# Two Helices on a Beta-Strand Face: Worked Problems in Binder Design

The target is a DUF2190 family protein from Bacteria.

Target sequence: MKSDVKPVVSSAANAVLFTGPTRLRGYAVQSTGTSGTVVINGLANATTVSSSTNTEVYIPVSVGAGQTETLNLPEDGVLYAARNGTGIVNGIGITGNVDGLNVILFIDK

Starting design, the first parent: DIDYRFRRMRRFAEEKGPDSAEIQDVFGAFERFYNINKKRAAREPSGRLSPKYMEIFVMVYNQMMRRLKQIYAEENQ

The predicted pose of the binder on its target:
Amino acid sequence: MKSDVKPVVSSAANAVLFTGPTRLRGYAVQSTGTSGTVVINGLANATTVSSSTNTEVYIPVSVGAGQTETLNLPEDGVLYAARNGTGIVNGIGITGNVDGLNVILFIDK
Amino acid sequence: DIDYRFRRMRRFAEEKGPDSAEIQDVFGAFERFYNINKKRAAREPSGRLSPKYMEIFVMVYNQMMRRLKQIYAEENQ
Repeated sequence: MKSDVKPVVSSAANAVLFTGPTRLRGYAVQSTGTSGTVVINGLANATTVSSSTNTEVYIPVSVGAGQTETLNLPEDGVLYAARNGTGIVNGIGITGNVDGLNVILFIDK
Repeated sequence: DIDYRFRRMRRFAEEKGPDSAEIQDVFGAFERFYNINKKRAAREPSGRLSPKYMEIFVMVYNQMMRRLKQIYAEENQ
């Protein structure tokens, strides 16, 4: 059975984008005029994206002004699910998006 | 292998952007990512990242290094 890839989107400074177990398959992050950096991470709880760099699923994206950065992750991508010793629960979100980058994550549901 | 790439980026940030807040911020974000992958590699019996995570590391490294070079060019043009 093939997984369906679904886009989830946000431009918020911090946003929980999916609360169940999932896999990140790729992303597109766009600046509409202000350069910036956003972090893709797992969740600390159902309403809060982890701010920890020890989650093993911490991925930074930096985008120049007016540019878009895209990435297609290899193989089965990165699993965003609760794991022993990581301090995360199921789910994926973004943090540190203080410059309001337009973020699209492509996840398996 | 990830150590070599990290040292290249660190050297760039130190030599080309010591006074650049933006270069230092981007480098700082990558340094955190490097530390994650260093720990991941240490848990492997081989002491090396799996091919999947090595590919991810290289992809992120290339993207972030391109970004640092771009910032440098913009700040010095």

All the structures and binding effects below come from computation; none was measured.

## Helix 2 beside the target's Glu56

The binder's Arg40, on helix 2, hydrogen-bonds to the backbone of the target's Glu56, a loop residue. What happens in the mutant Arg40→Glu?

Prediction: the mutant is predicted to bind much more weakly, so the parent stays. Glu40 still lies against the target's Glu56, but now two negative charges sit close together. Their repulsion, along with the lost hydrogen bond, is a likely reason.

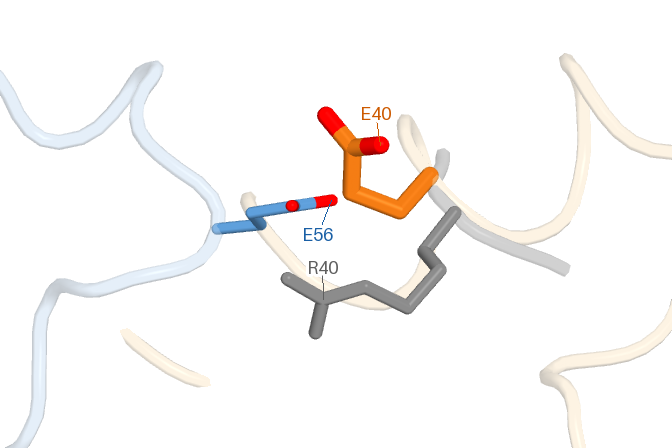
Arg40→Glu near the target's Glu56, with the old side chain in gray, the new one in orange and the target in blue. The close-ups each come from a single predicted structure, whose polar contacts are dashed; the description keeps to bonds found in a majority of the models.

## Across the strands and down to the 73–77 loop

Two substitutions come together: Val26→His + Arg67→Thr. In the parent, Val26 on helix 2 lies against the target's Ser62. Arg67 on helix 3 hydrogen-bonds to the target's Ser35 and covers Ser62, Val63 and Gly64. How does the pair fare?

Prediction: much weaker binding is predicted, and the parent is kept. His26 actually gains contacts, touching the target's Gly36, Thr37 and Ser62 and hydrogen-bonding to Ser62. Thr67 reaches only Ser62 and Val63, with a hydrogen bond to the backbone of Ser62. Threonine is shorter than arginine and uncharged, which may be the cost, but the pair cannot be separated.

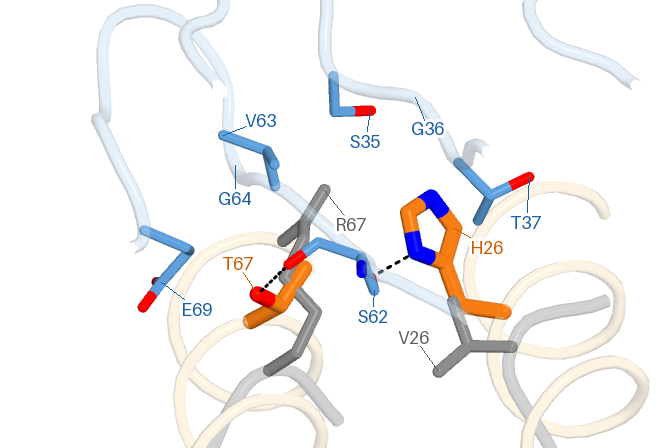
Val26→His and Arg67→Thr, with the target's Ser35, Gly36, Thr37, Ser62, Val63, Gly64 and Glu69.

Now consider Ala29→Val + Lys52→Asp. Ala29, on helix 2, only grazes the target's Thr37, Tyr58 and Pro60. Lys52, on helix 3, forms a salt bridge with the target's Asp76, hydrogen-bonds to the backbone of Gly77 and rests on Glu75, although the target's like-charged Arg23 is near. What follows from changing both?

Prediction: this mutant, too, is predicted to bind much more weakly, and the parent is unchanged. Val29 makes firmer contact with the target's Thr37 and Pro60, but Asp52 places a negative charge near Asp76. Swapping attraction for repulsion there plausibly outweighs the gain, though the two effects were not tested apart.

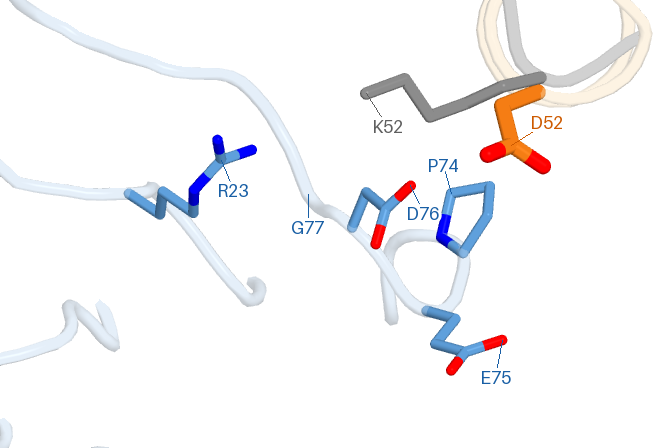
Lys52→Asp, with the target's Arg23, Pro74, Glu75, Asp76 and Gly77.

Next, Glu55→Tyr + Gln70→Phe, both on helix 3. Glu55 lies against the target's Pro74, and Gln70 hydrogen-bonds to the target's Gln67. Do aromatic rings serve better?

Prediction: the mutant is predicted to bind more weakly, and the parent holds. Tyr55 keeps its contact with the target's Pro74, while Phe70 has no lasting contact. Phenylalanine's nonpolar side chain cannot replace glutamine's hydrogen bond, a possible reason, but neither substitution was isolated.

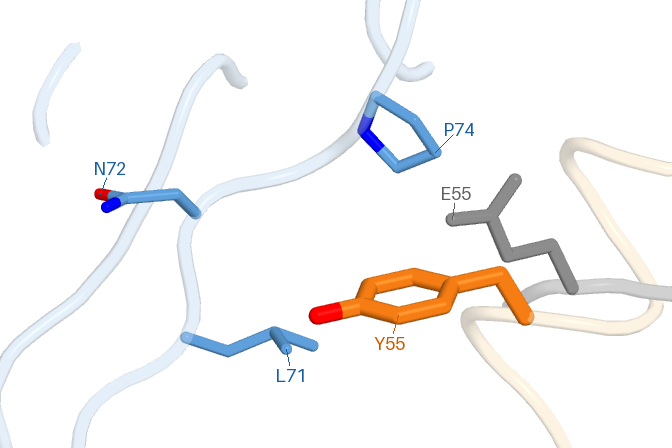
Glu55→Tyr, with the target's Leu71, Asn72 and Pro74.

## Helix 3 along the target's Glu69 and Leu71

Gln63, on helix 3, hydrogen-bonds to the target's Tyr27 and lies against Glu69, a strand residue. What does Gln63→Lys do?

Prediction: the mutant is predicted to bind more tightly, and it becomes the parent. Lys63 gives up Tyr27 but forms a salt bridge with the target's Glu69, hydrogen-bonds to the backbone of Thr70 and touches Leu71. A positive charge facing a negative one is the likely benefit. Elsewhere, Arg67 trades its hydrogen bond to the target's Ser35 for one to Ser62.

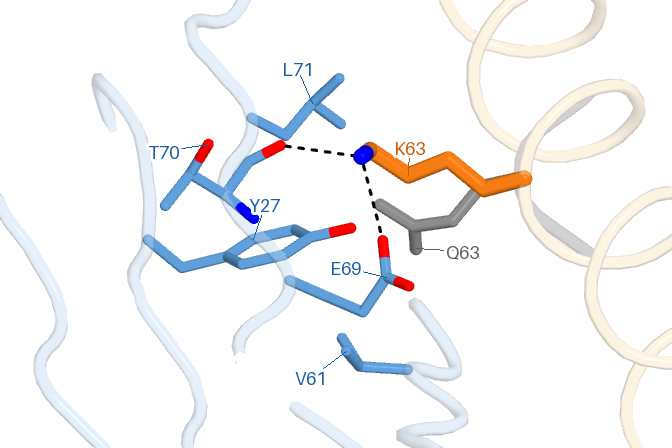
Gln63→Lys, with the target's Tyr27, Val61, Glu69, Thr70 and Leu71.

In this new parent, two methionines on helix 3 meet the target: Met59 at Leu71 and Met64 at Pro60. What becomes of Met59→Trp + Met64→Ser?

Prediction: binding is predicted to be much weaker, so the parent remains. The model does not place this mutant reliably, so its contacts cannot be read. Tryptophan is bulkier than methionine, and serine is smaller and more polar; either could disturb a nonpolar contact, but which matters is unknown.

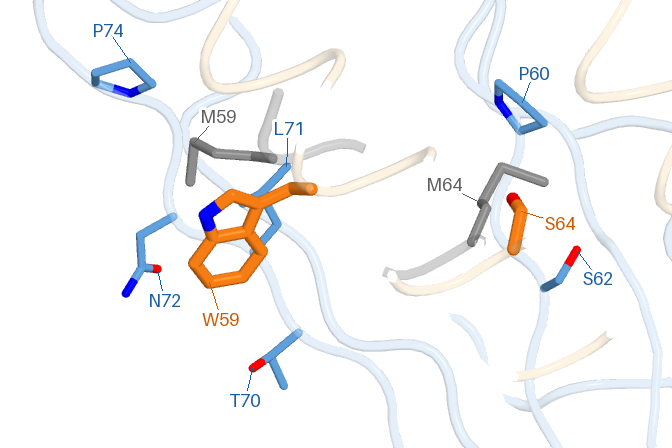
Met59→Trp and Met64→Ser, with the target's Pro60, Ser62, Thr70, Leu71, Asn72 and Pro74.

## Arg67 and its neighbours on helix 3

Lys52 still has its salt bridge with the target's Asp76, and Arg67 still covers Ser62, Val63 and Gly64 while hydrogen-bonding to Ser62. Consider Lys52→Phe + Arg67→Glu.

Prediction: the mutant is predicted to bind much more weakly; the parent is retained. Again no trustworthy placement emerges. Both substitutions remove a positive charge, and phenylalanine cannot form a salt bridge with the target's Asp76. That is a reasonable suspicion, not a demonstrated cause.

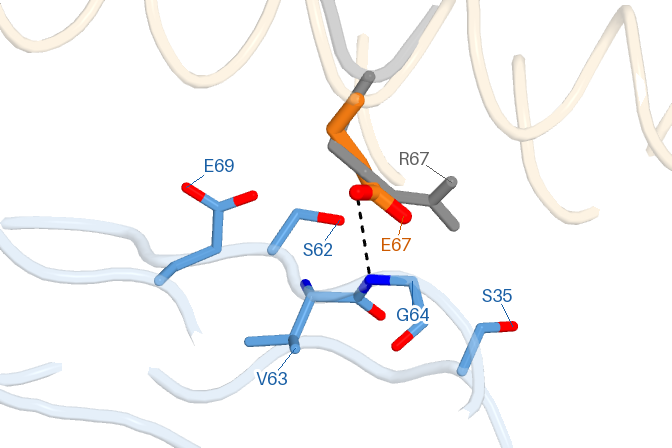
Arg67→Glu, with the target's Ser35, Ser62, Val63, Gly64 and Glu69.

What if position 67 stays polar but loses its charge, as in Ile56→Arg + Arg67→Gln? Ile56, also on helix 3, nestles against the target's Leu73 and Pro74.

Prediction: much weaker binding is predicted, leaving the parent in place. The mutant's pose is too uncertain to show new contacts. Arginine puts a charge where isoleucine met nonpolar residues, and glutamine is shorter than arginine and neutral. Either might contribute.

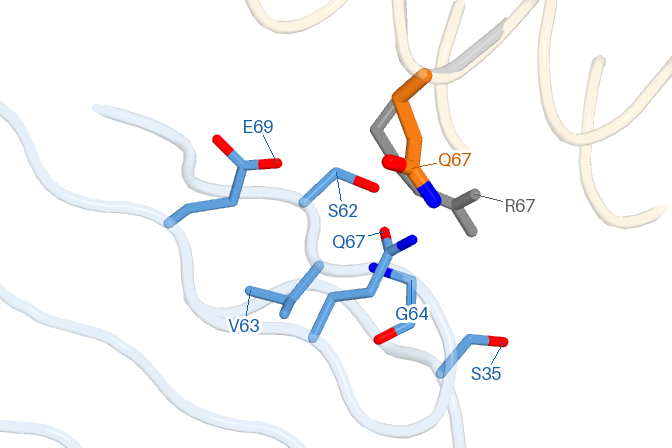
Arg67→Gln laid onto the earlier design's pose, with the target's Ser35, Ser62, Val63, Gly64, Gln67 and Glu69.

Arg66, the next residue along helix 3, forms a salt bridge with the target's Glu69, which Lys63 also engages. Can one positive charge be spared, as in Arg66→Tyr?

Prediction: this mutant is predicted to bind more weakly, and the parent stands. Tyr66 makes no lasting contact with the target. Tyrosine is neutral here, so the salt bridge is lost, which probably explains the result.

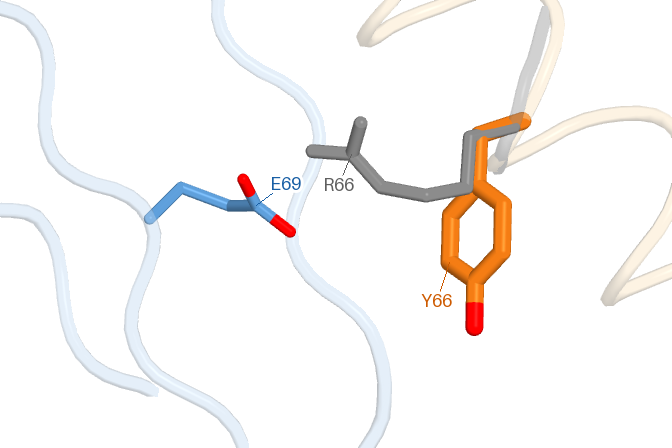
Arg66→Tyr beside the target's Glu69.

Now position 67 changes alone: Arg67→Leu. The parent's arginine has the contacts with the target's Ser62, Val63 and Gly64 described above. Is a nonpolar side chain enough?

Prediction: far weaker binding is predicted, and the parent does not change. The pose is unreliable, so the contacts cannot explain the loss. Leucine lacks arginine's charge and hydrogen-bonding ability, which may matter.

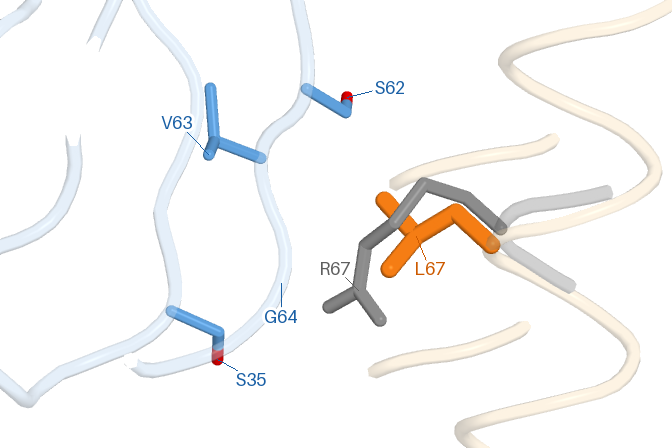
Arg67→Leu, with the target's Ser35, Ser62, Val63 and Gly64.

## The middle of helix 2, and its partners on helix 3

Ala29 grazes the target's Thr37, Tyr58 and Pro60. What does the small polar substitution Ala29→Ser change?

Prediction: the mutant is predicted to bind about as tightly as the parent, which is kept. Ser29 grazes the same three residues. Exchanging one small side chain for another probably alters too little to matter.

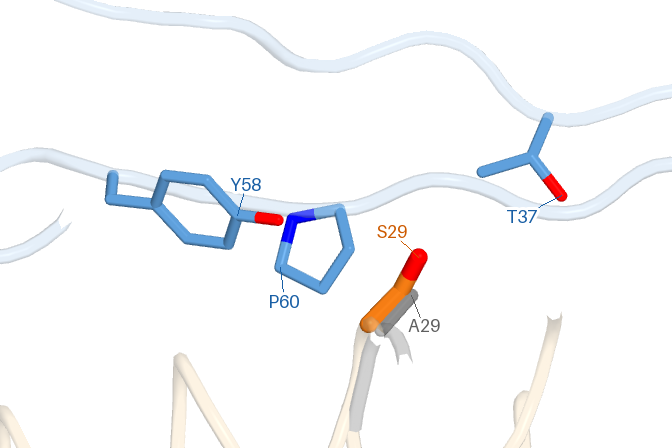
Ala29→Ser, with the target's Thr37, Tyr58 and Pro60.

Further along helix 2, Ile36 sits against the target's Thr53, Glu56 and Tyr58. On helix 3, Gln70 hydrogen-bonds to the target's Gln67. How does Ile36→Leu + Gln70→Phe compare?

Prediction: the mutant is predicted to bind much more weakly, and the parent survives. Leu36 keeps every contact and adds the target's Asn54; Phe70 finds no lasting partner. The lost polar contact at position 70 is a plausible cost, but the contacts do not account for so large a drop.

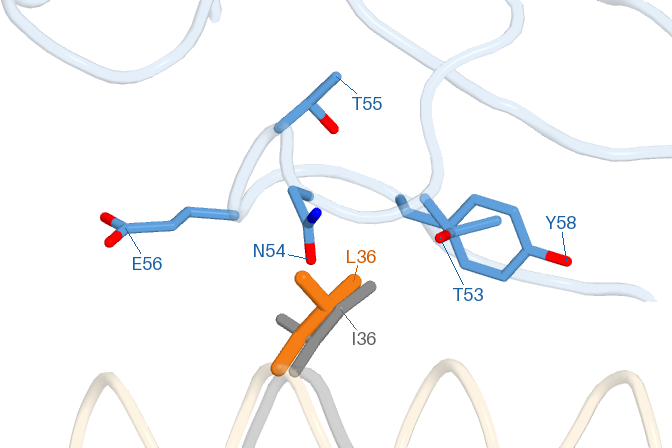
Ile36→Leu, with the target's Thr53, Asn54, Thr55, Glu56 and Tyr58.

Return to helix 3 with Met64→Ile + Arg67→Gln. Met64 lies on the target's Pro60; Arg67 is as before.

Prediction: binding is predicted to be much weaker, so the parent carries on. Ile64 only brushes the target's Pro60 and Ser62. Gln67 still touches Ser62 and Val63 and hydrogen-bonds to the backbone of Gly64. The missing positive charge at 67 may count, as may the weaker contact at 64.

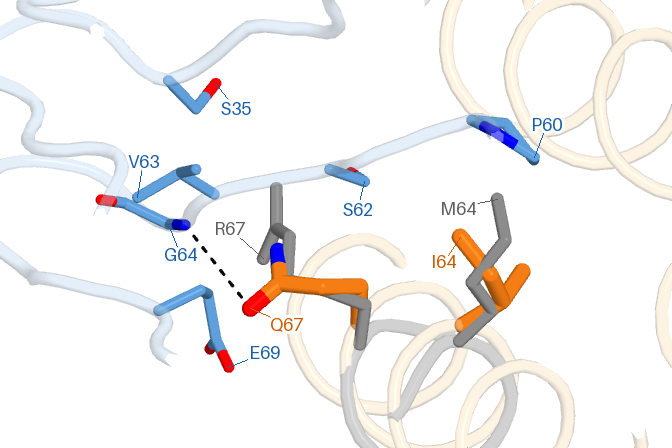
Met64→Ile and Arg67→Gln, with the target's Ser35, Pro60, Ser62, Val63, Gly64 and Glu69.

What of Val26→Ser + Lys63→Leu? Val26 touches the target's Ser62, while Lys63 holds its salt bridge with Glu69, its hydrogen bond to the backbone of Thr70 and its contact with Leu71.

Prediction: the mutant is predicted to bind much more weakly; the parent is unchanged. No dependable pose is found. Leucine cannot form the salt bridge with the target's Glu69, a likely loss, though the share due to Ser26 is unknown.

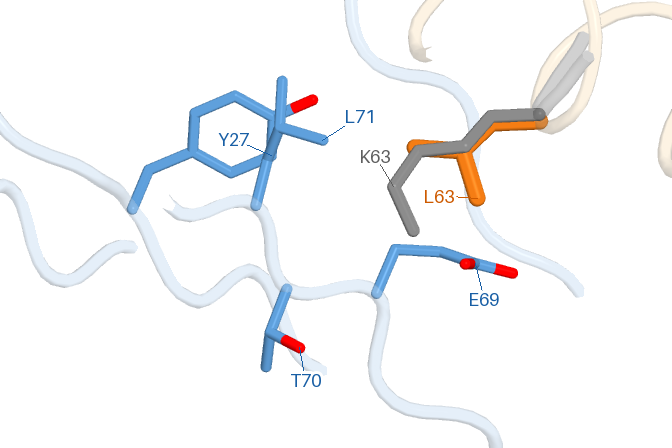
Lys63→Leu, with the target's Tyr27, Glu69, Thr70 and Leu71.

Consider Ala29→Phe + Glu55→Arg. Ala29 still only grazes the target, and Glu55 rests on Pro74.

Prediction: this mutant is predicted to bind more tightly and becomes the parent. Phe29 now lies against the target's Thr37, Val39 and Pro60. Arg55 keeps the Pro74 contact, while Arg67 loses its hydrogen bond to Ser62. The larger aromatic surface at 29 may well help, but the credit cannot be divided.

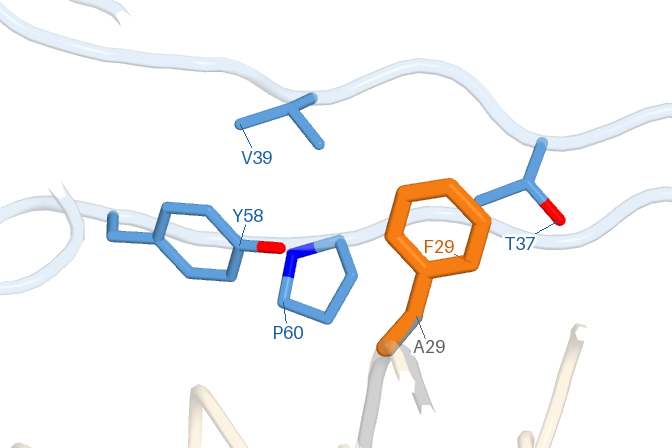
Ala29→Phe, with the target's Thr37, Val39, Tyr58 and Pro60.

## The start of helix 2

Ala21 has no lasting contact with the target. Does Ala21→Pro matter?

Prediction: the mutant is predicted to bind about as tightly as the parent, which stays. Pro21 also makes no lasting contact, which fits the absence of a clear effect.

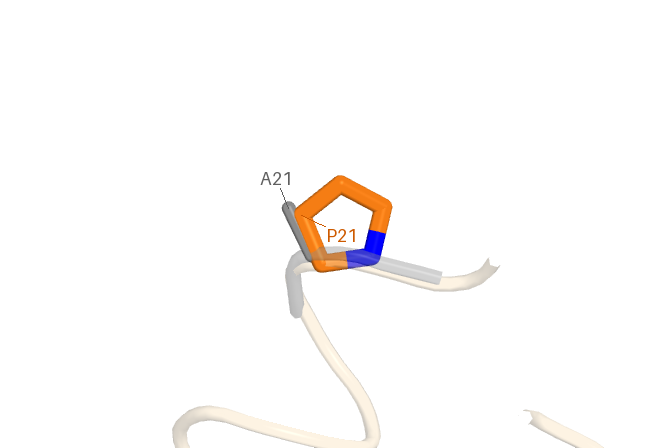
Ala21→Pro, where no target residue is close enough to be drawn.

## The best design

The best design carries Ala29→Phe, Glu55→Arg and Gln63→Lys, and is predicted to bind more tightly than the starting design.

Final sequence: DIDYRFRRMRRFAEEKGPDSAEIQDVFGFFERFYNINKKRAAREPSGRLSPKYMRIFVMVYNKMMRRLKQIYAEENQ

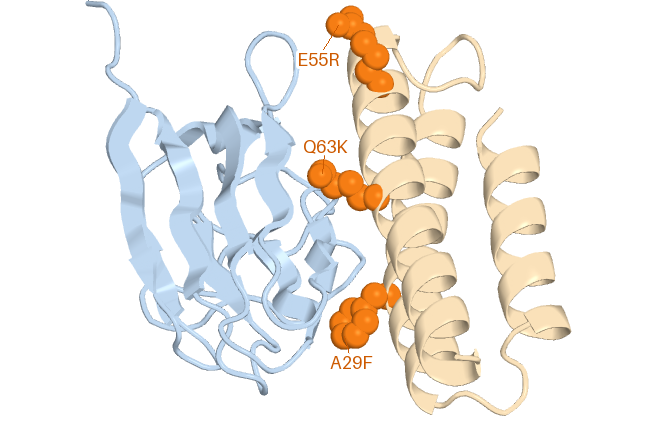
The whole final complex, with the target in pale blue, the binder in pale orange and the changed side chains as orange spheres.

## What this target wants from a binder

The predictions favor positive side chains on helix 3 facing the target's Glu69: lysine at 63 and arginine at 66, each supported by a substitution made alone. They also favor arginine at 40, near the target's Glu56, where glutamate is to be avoided.

Arginine at 67 looks essential. Leucine fails there alone, and threonine, glutamate and glutamine all appear in much weaker pairs. Its contacts do not fully say why, since the best design lacks its hydrogen bond to Ser62.

Position 29 tolerates a small residue, and a large aromatic one is promising over the target's Thr37, Val39 and Pro60. At 55, arginine appears in a favorable pair and tyrosine in an unfavorable one, so neither is settled.

Other lessons rest on paired substitutions only. It seems prudent to keep lysine at 52 near the target's Asp76, glutamine at 70, and the nonpolar residues at 26, 36, 56, 59 and 64. Position 21, away from the target, appears free to vary between alanine and proline.